# Fitting a nanobody to SdhE

A tryptophan on a helix of SdhE, a bacterial FAD assembly factor, offers a binder a broad aromatic ring to lean against. The same site includes a methionine, a phenylalanine near the end of the chain, and several polar and charged side chains.

The target sequence is: MDNDQDLDVIRKRLIYRAWHRGTREMDMLIGNFAKSYVPHFNTNELSEFENILNIPDQDLYDWYSGRKQIPENQSGHVMKKFLKHRFSA

The starting nanobody is: QVQLVESGGGLVQAGGSLRLSCAASGYTSSIEVLGWFRQAPGKEREGVAAMRTRDGVALYADSVKGRFTISRDKGKNTVYLQMDSLKPEDTATYYCAADTGALIGSWFDHWGQGTQVTVSS

Co-folded model of the target and the binder:
């Protein structure tokens, strides 16, 4: 892994993407999650989070609400943490 | 610094309505999110509603969706919580909160003093 400055750049970029991802309730929730957790993510967690940002809101909502079962290939550590995340301070 | 002052709490019968107000002052241009939290005795503080200031997108707790509405006064830093179809379980101290982005790892970094809402059956 390169240096801490490179990771901080990636962290800031992903927080910005999450916060500006869209205009729906799920986008606001994932932005809140990013502000809380991304500053502490390692390289693997950052890679997983970047993939999560590309998932359509409907899929995220269906998994978050329990309406549909999450596919195994989406069931990583960061996704599990996000699905338990609730609007919090 | 940002100061938040809530008002509008009170006693109301089940099925009734209340409207809470939160006036923000100070460095209000730094506020990215305005929101409402509540805490009942013996329970953890929980989020109720929040609004992103740049575009007005709102987020609600499942327990209040369809009954509560967060809104904002255009041109002022006043946020409202319209609470309809109130239930006894909505009884709590309600807090206004703001996020300016200054705290890492925390969503809301400024808080009001709270206003009591009591819903009788």
């Amino acid at each position: 892994m390169d240096n801490d400055q490179d990771l901080d750049v990636i962290r800031k970029r992903l927080i910005y993407r999450a916060w500006h991802r869209g205009t729906r309730e799920m986008d606001m929730l994932i932005g809140n999650f990013a502000k809380s957790y991304v500053p502490h993510f390692n390289t693997n967690e950052l890679s997983e989070f970047e993939n999560i940002l590309n998932i359509p809101d409907q899929d995220l909502y269906d998994w978050y609400s329990g309406r549909k079962q999450i596919p195994e290939n989406q069931s990583g550590h960061v996704m599990k943490k996000f699905l338990k995340h609730r609007f919090s301070a | 610094q940002v100061q938040l002052v809530e008002s509008g709490g009170g006693l109301v019968q089940a099925g009734g309505s209340l409207r809470l107000s939160c006036a923000a002052s100070g460095y209000t241009s730094s506020i990215e999110v305005l929101g409402w939290f509540r805490q009942a005795p013996g329970k953890e503080r929980e989020g109720v509603a929040a609004m992103r200031t740049r575009d007005g997108v709102a987020l609600y707790a499942d327990s209040v969706k369809g009954r509560f509405t967060i809104s904002r006064d255009k041109g002022k830093n006043t946020v409202y919580l319209q609470m309809d179809s109130l239930k006894p379980e909505d009884t709590a101290t309600y807090y206004c909160a703001a996020d300016t982005g200054a705290l890492i790892g925390s969503w809301f970094d400024h808080w009001g003093q709270g206003t009591q809402v009591t819903v009788s059956s």

Every structure and binding outcome described here is a computational prediction, not a measurement. Residues are numbered sequentially along each chain, without an antibody numbering scheme. Each variant is compared with the parent sequence, meaning the best design up to that point.

## CDR2 and the surface around target Trp19

The first variant swaps leucine 59 to glycine in CDR2, the nanobody's second binding loop. The leucine rests against target Glu25, Met28 and Phe87. This swap is expected to hurt binding, and the variant cannot be placed on the target with confidence. Glycine probably leaves the greasy surfaces of Met28 and Phe87 uncovered.

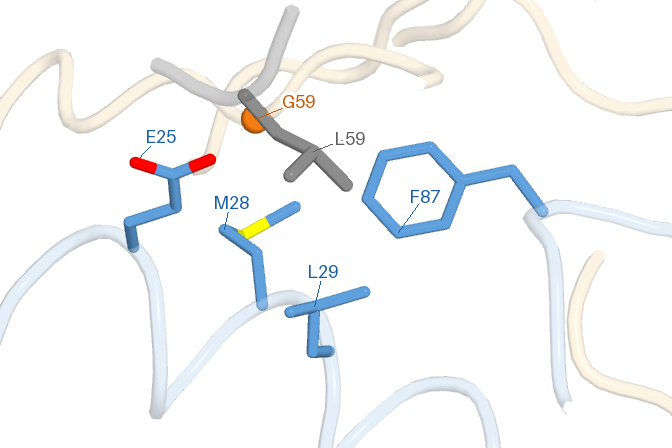
Leucine 59 to glycine, with the old side chain in gray, the new residue in orange, and target Glu25, Met28, Leu29 and Phe87 in blue. The close-ups each come from a single predicted structure, whose polar contacts are dashed; some don't hold up in repeat predictions, and the text doesn't count them.

Binder Arg52 hydrogen-bonds to the backbone of target Trp19 and Gly22 while lying against Trp19 and Met28. Changing arginine 52 to tyrosine is expected to hurt. No reliable complex emerges, perhaps because a rigid ring with one hydroxyl cannot replace arginine's several hydrogen-bond donors.

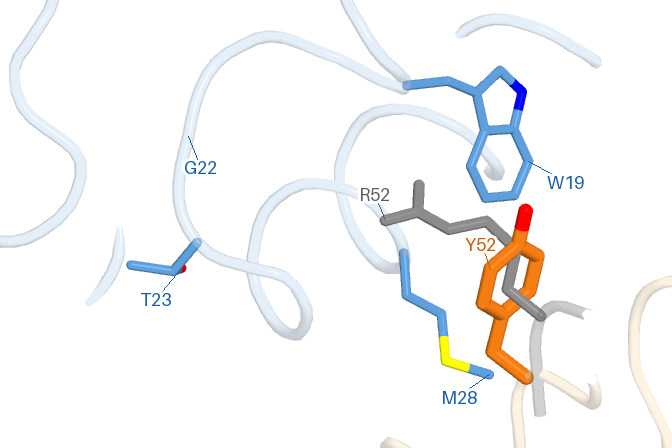
Arginine 52 to tyrosine, beside target Trp19, Gly22, Thr23 and Met28.

Nearby, a swap of arginine 54 to glutamate replaces another side chain bonded to the backbone of target Trp19. The prediction is that it hurts, with the binding geometry left uncertain. Glutamate normally cannot donate a hydrogen bond to a backbone carbonyl, which may explain the loss.

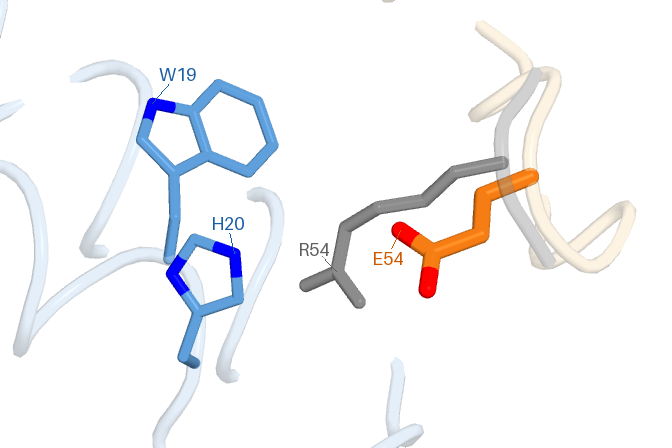
Arginine 54 to glutamate, near target Trp19 and His20.

## CDR3, CDR2 and the helix bearing target Met28 and Asn32

In CDR3, the next variant takes tryptophan 107 to asparagine. The tryptophan spans target Trp19, Met28, Asn32, Phe87 and Ala89. The swap is expected to help, and Asn107 enters the parent sequence.

The asparagine hydrogen-bonds to target Ser36 and to both the backbone and side chain of Asn32, while touching Asn32, Lys35 and Ala89. Its small amide can both donate and accept hydrogen bonds, which appears to suit this polar stretch of helix better than broad aromatic contact does.

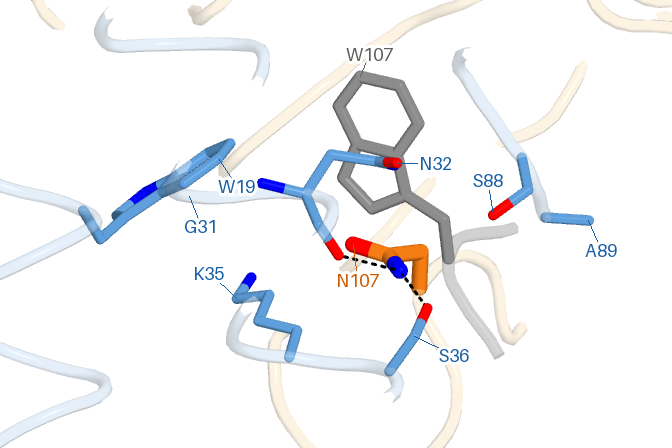
Tryptophan 107 to asparagine, among target Trp19, Asn32, Lys35, Ser36 and Ala89.

Two swaps then come together: valine 57 to threonine and phenylalanine 108 to asparagine. The valine meets target Thr23, Arg24 and Met28, and the phenylalanine, in the starting complex, meets Phe87 and Ala89. The pair is expected to hurt greatly. No dependable complex is predicted. Both swaps make nonpolar contacts more polar, but their effects cannot be separated.

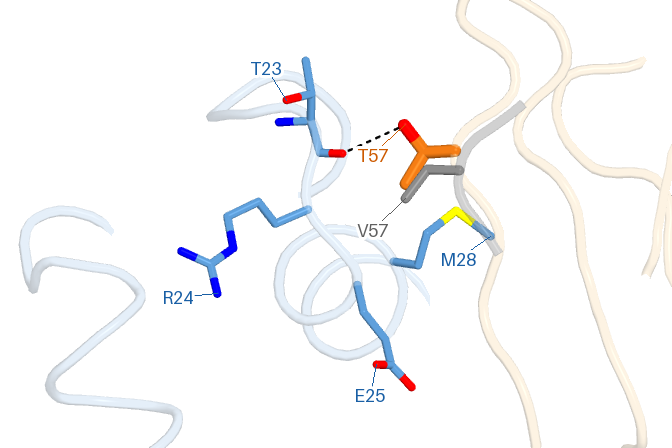
Valine 57 to threonine, with target Thr23, Arg24, Glu25 and Met28.

Binder Leu59 now touches target Leu29 as well as Glu25, Met28 and Phe87. Swapping leucine 59 to lysine is expected to hurt badly, and the nanobody's placement becomes uncertain. Although lysine could in principle pair with Glu25, a charge probably sits poorly among the three hydrophobic neighbors.

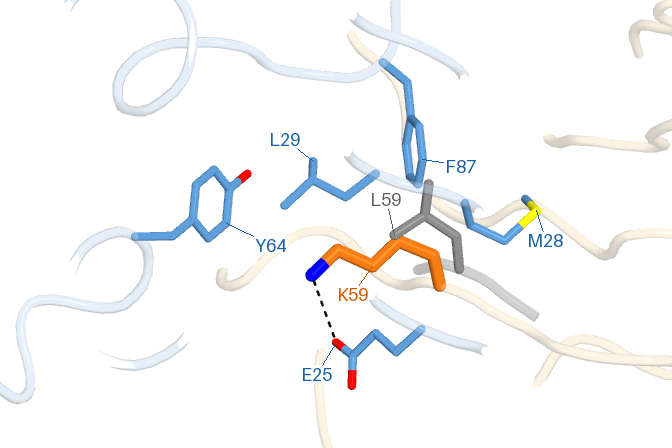
Leucine 59 to lysine, with target Glu25, Met28, Leu29, Tyr64 and Phe87.

Another variant combines leucine 59 to serine, on that same patch, with asparagine 107 to tyrosine, at the hydrogen bonds to target Asn32 and Ser36. Together they are expected to hurt severely. There is no trustworthy structure to inspect, and lost packing, lost hydrogen bonds or both could be responsible.

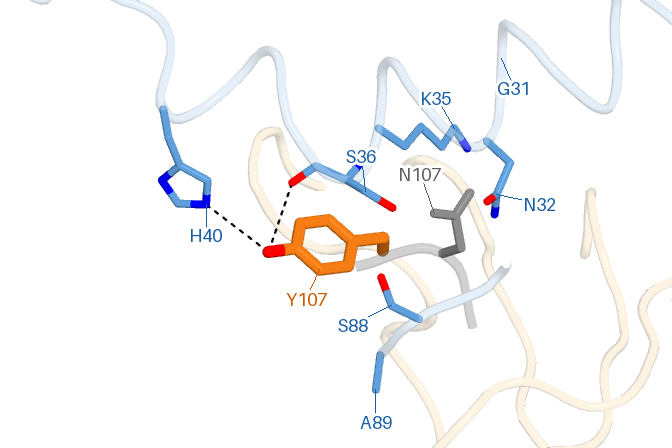
Asparagine 107 to tyrosine, near target Asn32, Lys35, Ser36 and His40.

On its own, asparagine 107 to histidine exchanges the amide bonded to target Asn32 and Ser36 for a polar ring. This is expected to hurt a great deal, and it yields no confident arrangement of the two proteins. Polarity alone seems insufficient, so asparagine's size and geometry probably matter too.

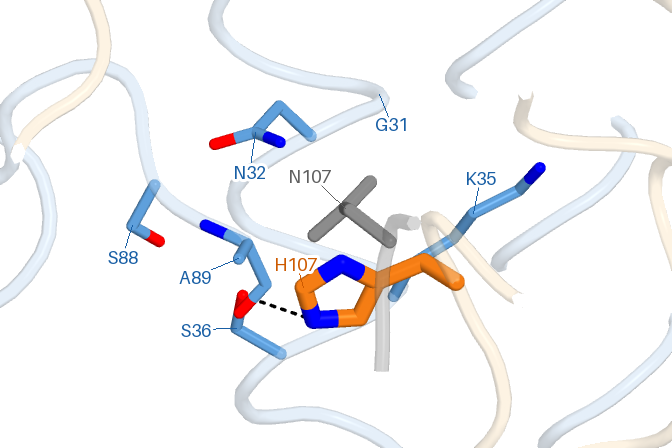
Asparagine 107 to histidine, beside target Asn32, Lys35, Ser36 and Ala89.

## The rim at target Pro39 and the patch at Leu29

Binder Ile104, in CDR3, touches only target Pro39. A swap of isoleucine 104 to tyrosine is expected to help, and it is carried forward. The tyrosine keeps the proline contact and also reaches target Lys12, suggesting that the longer side chain usefully bridges two helices.

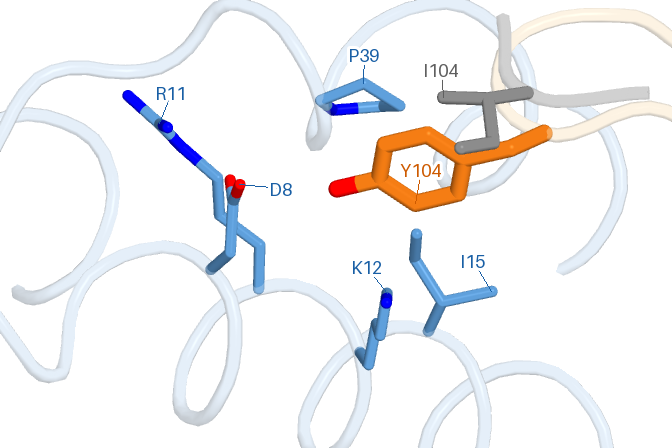
Isoleucine 104 to tyrosine, with target Asp8, Arg11, Lys12, Ile15 and Pro39.

Back in CDR2, alanine 58 to lysine accompanies leucine 59 to isoleucine. The alanine only grazes target Glu25 and Met28, whereas the leucine sits against both, plus Leu29 and Phe87. The combination is expected to help, so both swaps join the parent sequence.

Lys58 remains at the margin, and Ile59 keeps leucine's partners. The contacts do not explain the gain, and neither swap can be credited alone.

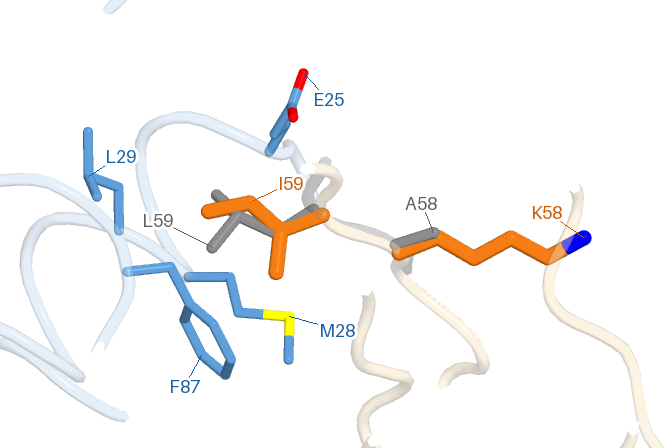
Alanine 58 to lysine and leucine 59 to isoleucine, with target Glu25, Met28, Leu29 and Phe87.

## CDR3 around target Lys35

Swapping asparagine 107 to tryptophan puts the starting residue in place of the amide that bonds to target Asn32 and Ser36. In this parent sequence, it is expected to hurt substantially. The ring touches target Trp19, Asn32, Lys35 and Ala89, and binder Leu103 gains contact with target Lys12. That packing apparently cannot make up for the missing hydrogen bonds.

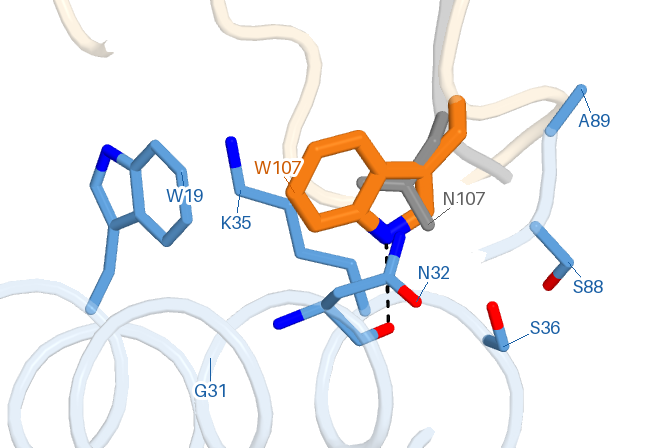
Asparagine 107 to tryptophan, among target Trp19, Asn32, Lys35, Ser36 and Ala89.

The next variant pairs aspartate 99 to tryptophan with tyrosine 104 to valine. The aspartate forms a salt bridge with target Lys35, and the tyrosine now covers Lys12, Ile15 and Pro39. These swaps are expected to hurt.

Trp99 lies against target Trp19 and Lys35, while Val104 retains only Lys12. The backbones of binder Ala102 and Ser106 gain hydrogen bonds to Lys35, and binder Leu103 meets target Tyr16. Losing the salt bridge, the tyrosine's reach or both may outweigh these additions.

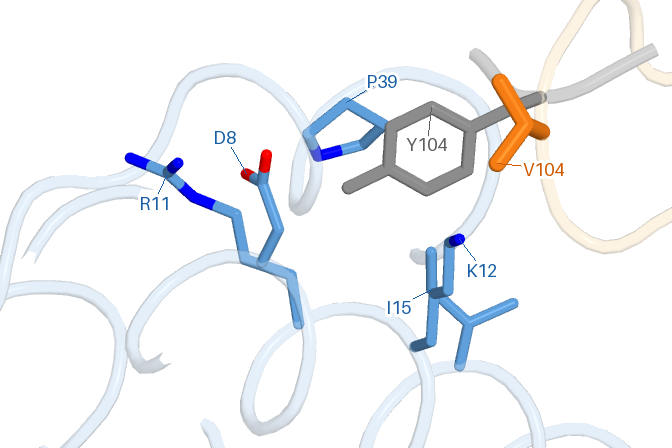
Tyrosine 104 to valine, near target Lys12, Ile15 and Pro39.

## The hydrophobic surface at target Phe87

Binder Ala50 sits against target Phe87. Enlarging it, alanine 50 to leucine, is expected to hurt sharply. Leucine still touches Phe87, but binder Phe108 no longer does, and the backbone of binder Tyr60 loses a hydrogen bond to target Glu25. The extra bulk likely displaces its neighbors.

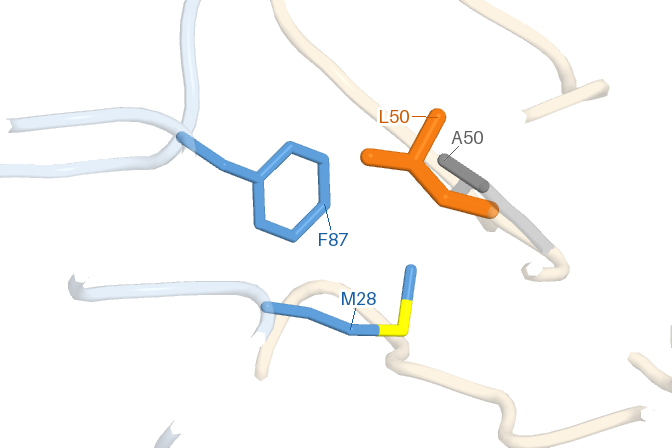
Alanine 50 to leucine, beside target Met28 and Phe87.

Isoleucine 59 to methionine comes with aspartate 99 to valine. The isoleucine contacts target Glu25, Met28, Leu29 and Phe87, and the aspartate pairs with Lys35. By a wide margin, the combination is expected to hurt.

Met59 keeps the same partners and binder Val33 gains target Met28, but Val99 scarcely reaches Lys35. The lost salt bridge is a plausible cause, although methionine's shape and flexibility may also contribute.

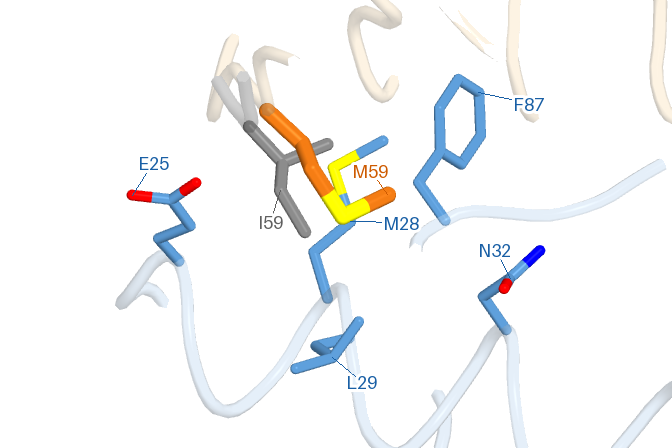
Isoleucine 59 to methionine, with target Glu25, Met28, Leu29, Asn32 and Phe87.

## Polar groups at target Asn32 and Trp19

Asparagine 107 to tyrosine now appears alone, replacing the hydrogen-bond partner of target Asn32 and Ser36. It is expected to hurt greatly. Tyrosine rests on target Lys35, Ser36 and Ala89 without those bonds. As with histidine and tryptophan, a ring seems unable to reproduce the amide's fit.

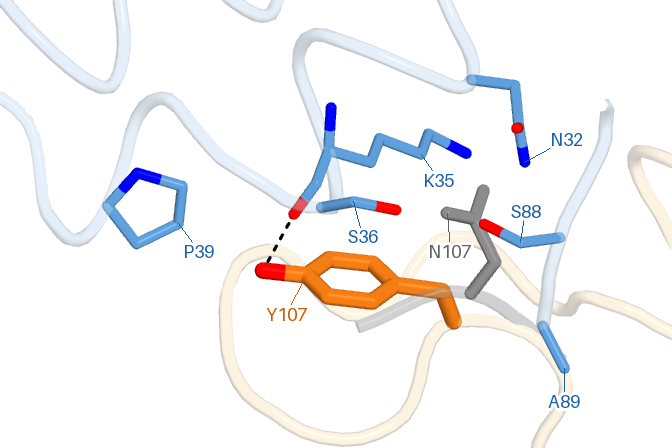
Asparagine 107 to tyrosine, with target Asn32, Lys35, Ser36, Pro39 and Ala89.

Arginine 54 to isoleucine alters a side chain that bonds to the backbone of target Trp19. The expectation is that this hurts badly. Isoleucine makes no consistent target contact, binder Tyr60 loses its bond to target Glu25, and binder Phe108 leaves target Ala89. Together with the glutamate variant, this suggests that arginine's hydrogen bond helps to position the nanobody.

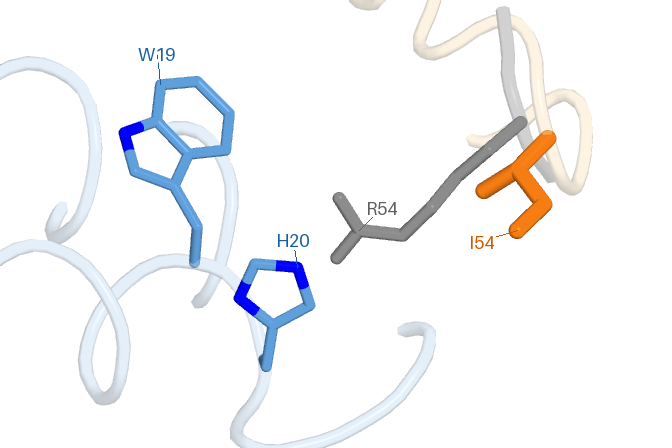
Arginine 54 to isoleucine, near target Trp19 and His20.

## The whole interface

The best design carries four swaps: alanine 58 to lysine, leucine 59 to isoleucine, isoleucine 104 to tyrosine and tryptophan 107 to asparagine. It is predicted to be a far better binder than the starting nanobody, with moderate confidence in the modelled interface.

Its sequence is: QVQLVESGGGLVQAGGSLRLSCAASGYTSSIEVLGWFRQAPGKEREGVAAMRTRDGVKIYADSVKGRFTISRDKGKNTVYLQMDSLKPEDTATYYCAADTGALYGSNFDHWGQGTQVTVSS

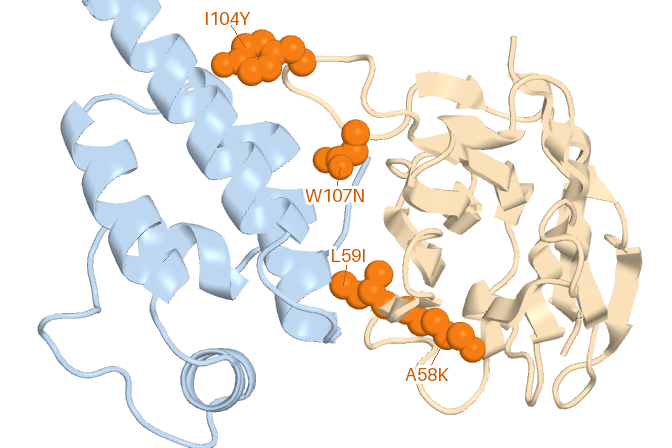
The final complex, with SdhE in pale blue, the nanobody in pale orange, and side chains that differ from the start as orange spheres.

The predictions favor a binder that matches each part of this site's chemistry. Arginines at binder positions 52 and 54 supply hydrogen bonds to the backbone around target Trp19, and asparagine at 107 engages target Asn32 and Ser36. Near target Met28 and Phe87, the preference is for a small residue at 50 and a branched hydrophobic one at 59. At the rim, tyrosine at 104 spans target Lys12, Ile15 and Pro39. Binder Val57, Asp99 and Phe108 also look worth keeping, though each is changed only alongside another swap.

The predictions disfavor glycine or lysine at 59, added bulk at 50, rings at 107 and replacement of either arginine. In these models, extra contact is most useful when it leaves the existing hydrogen bonds intact.